# Refining a minibinder against threonylcarbamoyl-AMP synthase

Our target is threonylcarbamoyl-AMP synthase from Gammaproteobacteria.

Target sequence: MKLLSYDEAAFALQNGEVIAYPTEGVYGLAADATNQSAVERLLAMKQRASSKGFIVMSASLEKLGSLIEPLNAAERTEVLESYRGGFRYTWIVPAKESVPHYLRGDFSTLAIRVTNHPDALALCERMPVGVVSTSANLHQEAPLMSPEAIIEVFGANIAGVMVGETGGLSSPTRIVNLKTKAVIRA

Starting minibinder: SYEEILDNMKKVYLLFNDKEIKEAYEKAKEIYEKSGGKEVSEEFEKAVKSHKKAVDEYFDDDGQ

A model of the two together, with the target as the first chain:
Amino acid sequence: MKLLSYDEAAFALQNGEVIAYPTEGVYGLAADATNQSAVERLLAMKQRASSKGFIVMSASLEKLGSLIEPLNAAERTEVLESYRGGFRYTWIVPAKESVPHYLRGDFSTLAIRVTNHPDALALCERMPVGVVSTSANLHQEAPLMSPEAIIEVFGANIAGVMVGETGGLSSPTRIVNLKTKAVIRA
Amino acid sequence: SYEEILDNMKKVYLLFNDKEIKEAYEKAKEIYEKSGGKEVSEEFEKAVKSHKKAVDEYFDDDGQ
């Protein structure tokens, strides 16, 4: 079983590998957001070759600056405050035109999260931009709950499982469009 | 209100243009219009739940 330190996990990601890691809820699978082939392999592992709803997770809005249009002060505050209440938000924000289609498809927006989970934050702080992140499960199956289960299912296709503990939150994130305030998922 | 629910479902469909999200919105809209914009049925609620399921599958983020 390959358990990865924060440094080993970040190094694996930067070399184009996929890893499993703990998040605020369950384990996730991650690929470097700037590496198209790694993101495409992540999709193939999920047995959903054409998922279009990627979430880009990062340590800060600043790190996401190459991907998203600038947010004004009130918008930045709203995003950062959303994480202080113990709720998990996925924000739909305007994407820069330069963002490749493998991240945003034909749409002008990205789904983002700024994590405050200690282990996920430690990983994202080591990344230049962030990671594409999805749950650690096969399509329509329950999330895998342990490093051992993850290795059993995904082990041939990942560098390992990063150290840490999941936050245990069971519900999907709230998804809101920052500019329009449309609630995509409550 | 039911009109607010439909408006939100439409906004979601237009943002992502996903086939399943679109179909669920169109079904809910059809049911609502047949009711004359008044109190709606379990069929409307099922269409709303189908829309939510399609959104969940679109993002594939099962609790992370």

Every structure and outcome here is a computed prediction, and none comes from experiment.

## 1. N17I and D60Q

Probably, by prediction, N17I with D60Q leaves the binder holding the target less tightly. Binder Asn17 has no steady contact, whereas Asp60 forms a salt bridge with target Lys46 and hydrogen-bonds to Thr134. Removing that charge may matter, but the candidate cannot be placed reliably, so we cannot tell. The starting sequence remains our working design.

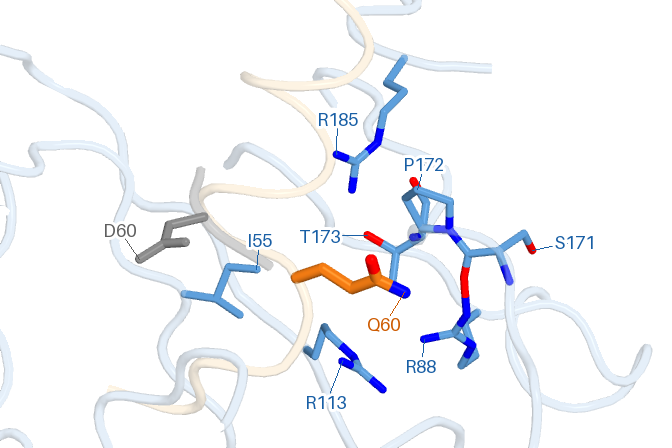
D60Q overlaid on the earlier pose, with the old side chain gray, the new one orange, and target residues including Arg88, Arg113 and Arg185 blue. Only one of the repeated predictions is pictured each time, with dashes for its possible hydrogen bonds; the text follows the consensus of the predictions, so the two can differ.

## 2. L15Q and Y58W

We examine binding for L15Q with Y58W, and the predicted result is a large gain over the working design. In helix 1, binder Leu15 rests against target Asn177 and Ile184; glutamine instead hydrogen-bonds to Thr109 and Asn177 and touches Ile92. In helix 3, tryptophan keeps the tyrosine's contact with target Lys52 and also reaches Phe107. An amide plausibly suits those polar partners, and a broader ring the aromatic one, though we cannot divide the credit. Both substitutions go forward.

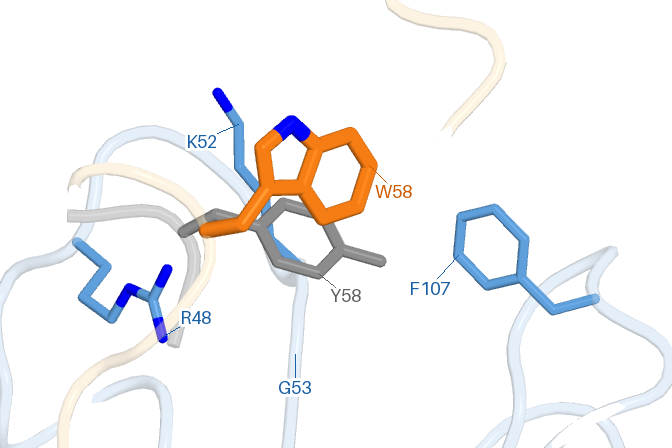
Y58W beside target Arg48, Lys52, Gly53 and Phe107.

## 3. V12W

The computed binding call for V12W is a large loss. Binder Val12, in helix 1, sits against target Ile184, and with tryptophan no dependable pose emerges. The likely reading is that this spot cannot accommodate an indole ring.

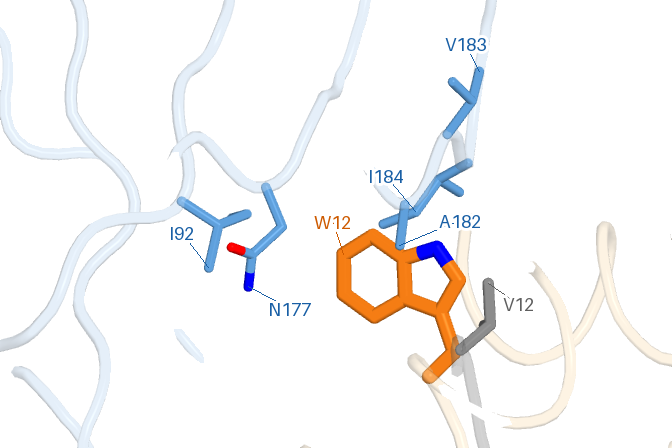
V12W near target Ile92, Asn177 and Ile184.

## 4. N8K and Q64W

As modelled, the candidate with N8K and Q64W may well bind far less tightly than the working design. Binder Asn8 hydrogen-bonds to the backbone of target Val183, while Gln64, ending the binder's tail, bonds to target Arg88, Arg113, Ser133 and Thr134. Both amides disappear together and the pose becomes uncertain, so either could be responsible.

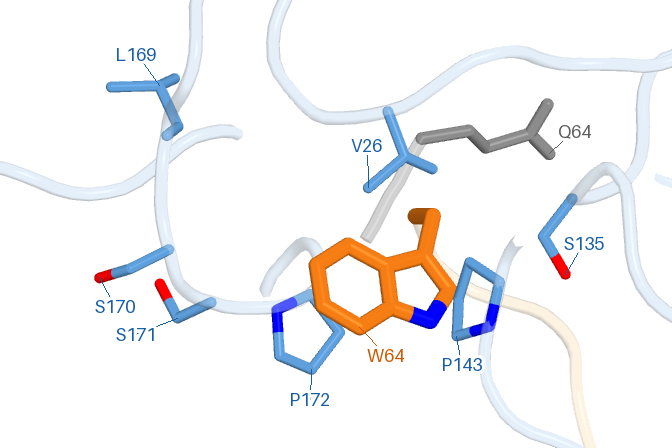
Q64W with target Val26, Ser135, Pro143 and Pro172.

## 5. E57I and Q64S

Here we examine E57I with Q64S, and predicted binding is diminished. Binder Glu57 hydrogen-bonds to target Arg48 and Gln140, whereas isoleucine only grazes the surface. Ser64 makes backbone bonds to target Thr23 and Val26 but gives up the glutamine's hold on Ser133 and Thr134, perhaps because it is too short. We keep neither.

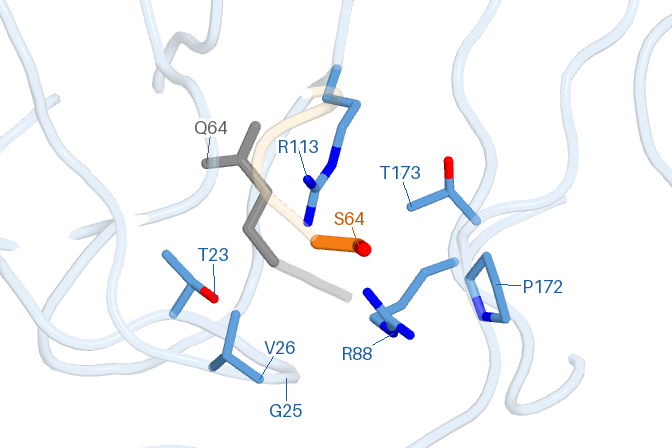
Q64S among target Thr23, Val26, Arg88 and Arg113.

## 6. F59V

F59V probably leaves the binder gripping the target more tightly, according to the prediction. At the end of helix 3, binder Phe59 touches target Gly53 and Ile175; valine keeps only Ile175. Binder Glu57 and Gln64 gain backbone bonds to target Lys52 and Thr173, respectively, although other links go, including the bridge from Asp60 to target Lys46. A smaller side chain may let the tail settle differently. Val59 joins the working design.

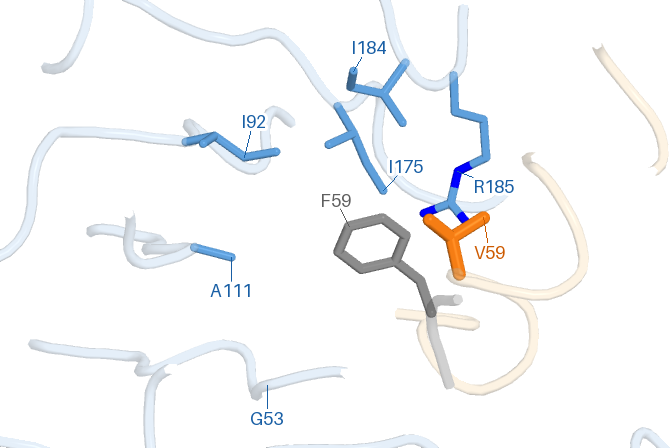
F59V facing target Gly53, Ile92, Ile175 and Ile184.

## 7. K11Y and E57R

For K11Y with E57R, the computed result is a large loss of binding relative to the working design. Binder Lys11 lies along target Ala182 and donates a hydrogen bond to the Thr180 backbone, a geometry tyrosine may not reproduce. E57R also puts positive charge near target Lys52. Without a trustworthy pose, both explanations remain guesses.

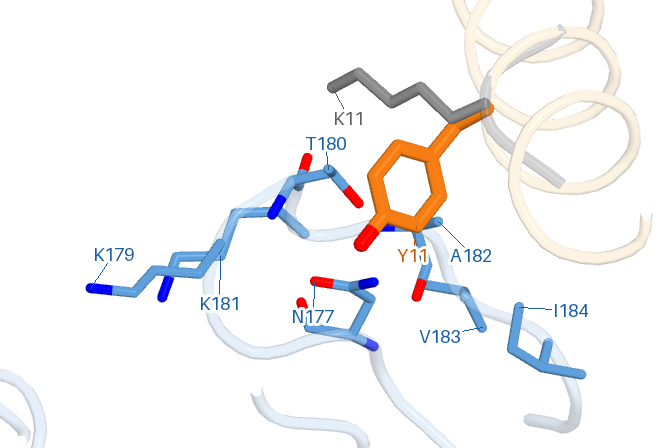
K11Y overlaid on the earlier pose, near target Thr180, Lys181 and Ala182.

## 8. K11M and V12L

The predicted call for K11M with V12L is a large loss of binding. Methionine cannot donate the lysine's hydrogen bond to target Thr180, and leucine may crowd target Ile184. These look like modest changes to helix 1, yet no convincing complex emerges.

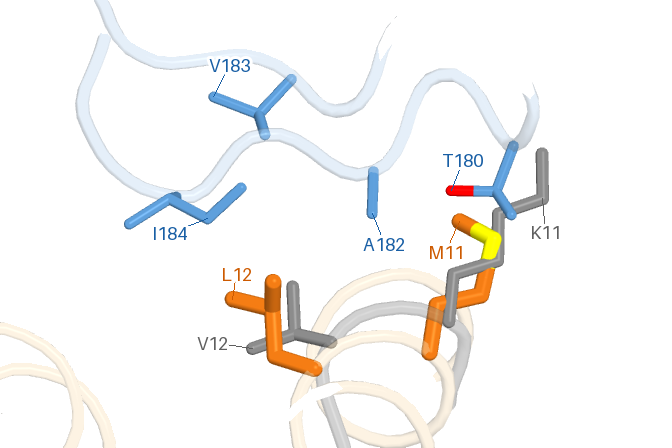
K11M and V12L opposite target Thr180, Ala182, Val183 and Ile184.

## 9. N8W and F16V

The candidate carrying N8W and F16V may well bind much less tightly, the modelling suggests. Binder Trp8 loses the asparagine's hydrogen bond and merely brushes target Val183 and Ile184. Val16 keeps the phenylalanine's contact with target Ile184 but no longer reaches Phe107. The binder shifts and Lys11 loses its partners; a new salt bridge from binder Asp18 to target Lys52 apparently cannot compensate.

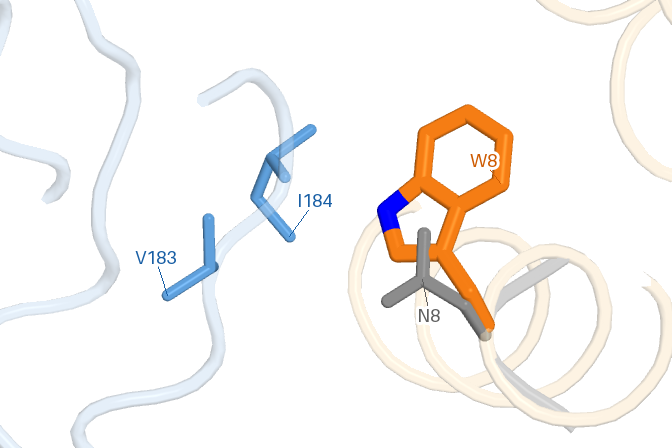
N8W by target Val183 and Ile184, with the old binder laid onto the new pose.

## 10. W58Y and D60P

Now we examine W58Y with D60P, which diminishes computed binding. Tyrosine still meets target Phe107 but loses the tryptophan's packing against Lys52. Proline trades the salt bridge from binder Asp60, now also to Lys52, for contact with target Phe54, Ile55 and Ile175. Binder Val59 loses Ile175, so the rigid proline may be rearranging the tail unfavorably.

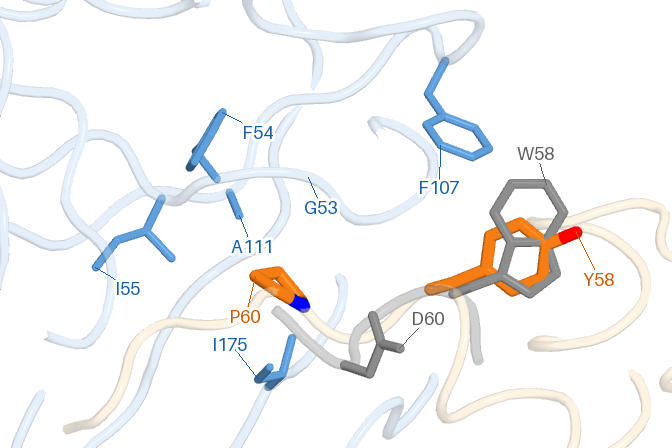
W58Y and D60P near target Phe54, Ile55, Phe107 and Ile175, with the old binder laid onto the new pose.

## 11. V12I

Probably, V12I leaves the modelled binder attached less tightly. Isoleucine meets target Ile184 just as valine does, while distant binder Gln64 loses its packing against target Ser135. The contacts do not really explain this, but tryptophan, leucine and isoleucine together suggest little spare room at position 12.

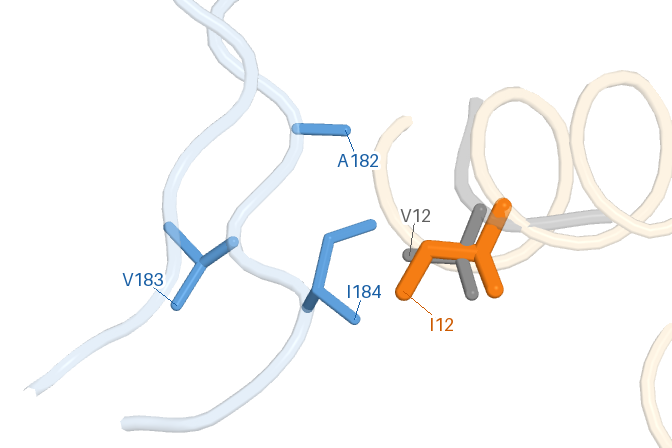
V12I against target Ala182, Val183 and Ile184.

## 12. D61N and Q64L

We examine binding for D61N with Q64L, and the prediction is a loss relative to the working design. Binder Asp61 makes backbone bonds to target Thr134 and Ser135, which Asn61 only skims. Leu64 preserves much of the glutamine's packing but loses its hydrogen bonds to target Ser133 and Thr134. Similar size seems insufficient when the tail's charge and polarity change.

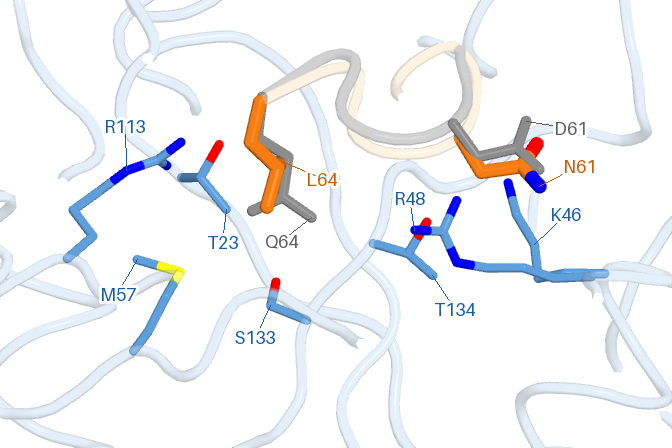
D61N and Q64L with target Lys46, Arg48, Ser133 and Thr134.

## 13. K46E

The computed binding call for K46E is essentially no change. This is the binder's own Lys46, in helix 3, and neither it nor glutamate steadily touches the target. That presumably explains why reversing the charge matters so little. We keep the lysine.

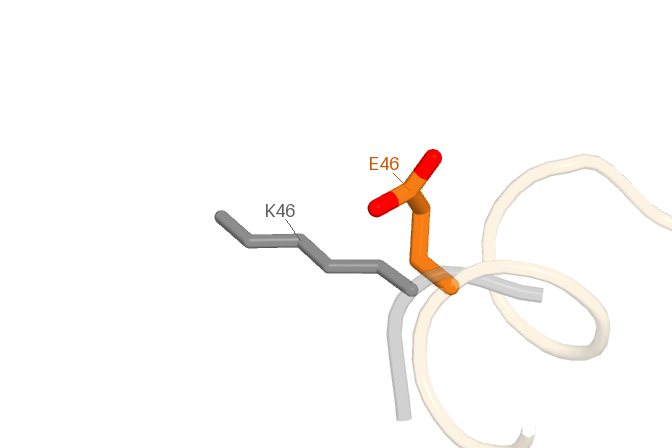
K46E, with no target residue close enough to draw.

## 14. I5R

Taken alone, I5R may well bind far less tightly than the working design, by prediction. Binder Ile5 has no steady target contact, yet arginine leaves the complex unresolved, so contacts offer no explanation. Perhaps the isoleucine supports the binder's own helical packing, which a charged side chain would disturb.

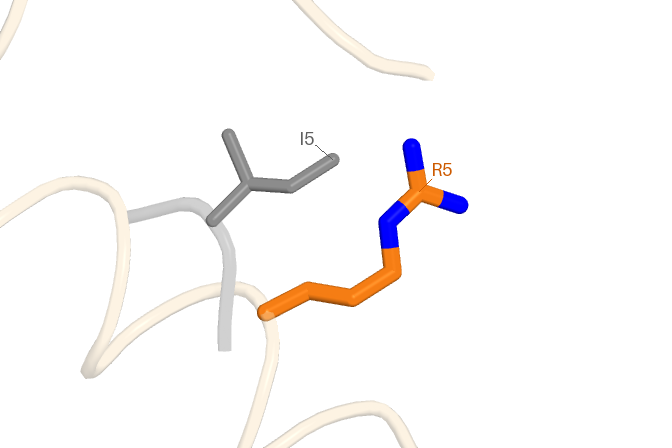
I5R overlaid on the earlier pose, with no target residue near enough to show.

## 15. N8V and K11A

Here we examine N8V with K11A, and expected binding is sharply diminished. Neither new side chain can make the hydrogen bonds that tie helix 1 to the target backbone at Val183 and Thr180. Those bonds may hold the helix in register, though there is no reliable pose to inspect.

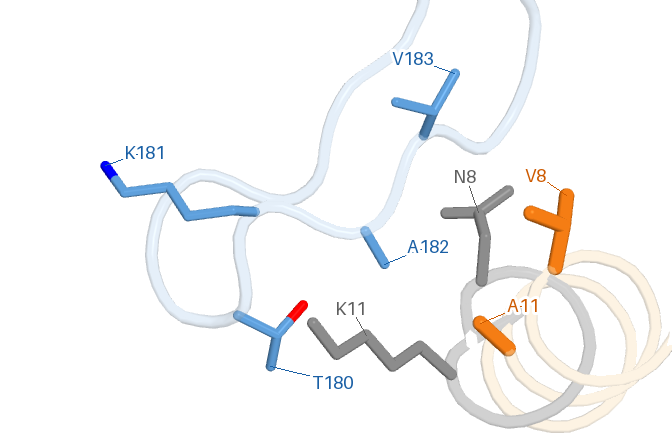
N8V and K11A alongside target Thr180, Lys181, Ala182 and Val183.

## 16. D60A and G63L

Probably, D60A with G63L leaves the binder holding on more tightly in the model. Binder Gly63 hardly touches the target, whereas leucine nestles against Ser135, Pro143 and Pro172, plausibly covering the prolines' nonpolar rings. Ala60 gives up the bridge to target Lys52 and makes a backbone bond to Asn137, while binder Asp61 gains a salt bridge with target Lys46. Neither substitution is tested alone, and both go forward.

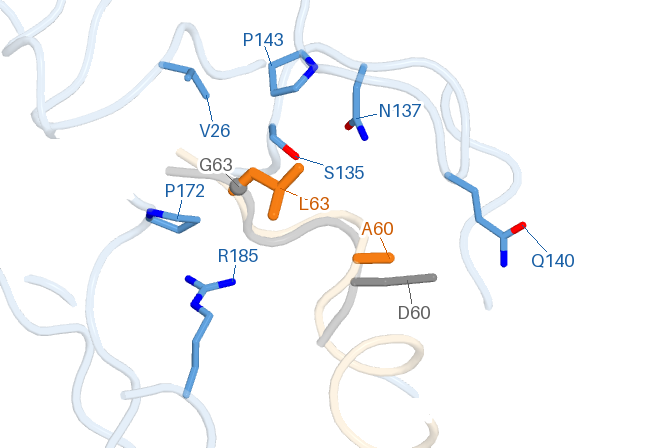
D60A and G63L among target Ser135, Asn137, Pro143 and Pro172.

## 17. K11L and I21M

For K11L with I21M, the predicted binding result is a loss relative to the working design. Leucine keeps contact with target Ala182 but lacks the lysine's bond to Thr180. Binder position 21, in helix 2, has no steady target contact before or after, making that missing bond the likelier cause. We keep neither.

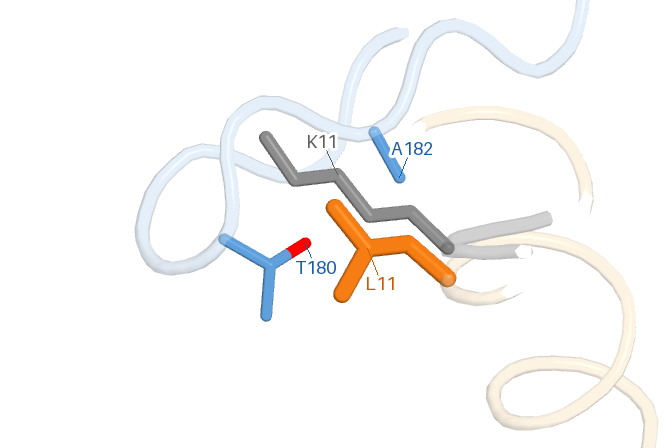
K11L next to target Thr180 and Ala182.

## What this target wants from a binder

The best design carries L15Q, Y58W, F59V, D60A and G63L. Its interface is confidently modelled, and it is predicted to bind far better than the start.

Final sequence: SYEEILDNMKKVYLQFNDKEIKEAYEKAKEIYEKSGGKEVSEEFEKAVKSHKKAVDEWVADDLQ

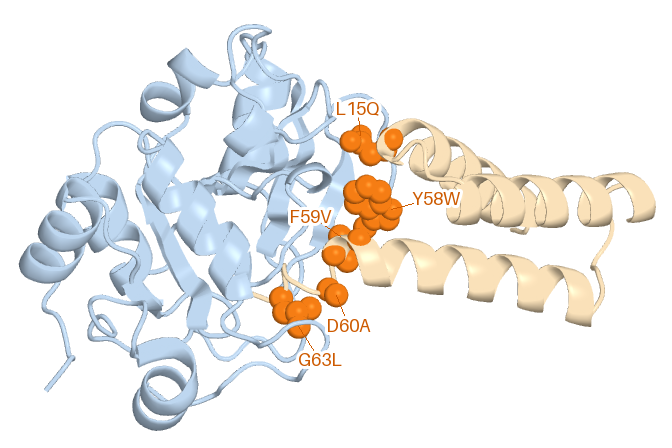
The whole final complex, with the target pale blue, the binder pale orange, and side chains that differ from the start as orange spheres.

Along binder helix 1, the predictions favor hydrogen bonds around a closely fitted hydrophobic patch. Asn8 and Lys11 bond to the target backbone, Gln15 reaches target Thr109 and Asn177, and compact Val12 joins Phe16 against target Ile184. In helix 3, they favor a broad aromatic at 58, against target Lys52 and Phe107, and a small hydrophobe at 59, against Ile175.

In the tail, they favor alanine at 60 paired with leucine at 63, which covers the target prolines. Acidic Asp61 and Asp62 face target Lys46, Lys52 and Arg48, while Gln64 hydrogen-bonds around target Ser133.

The predictions argue against enlarging binder Val12 or putting arginine at position 5. They also disfavor replacing Asn8, Lys11, Glu57, Asp61 or Gln64, although that evidence comes entirely from paired substitutions.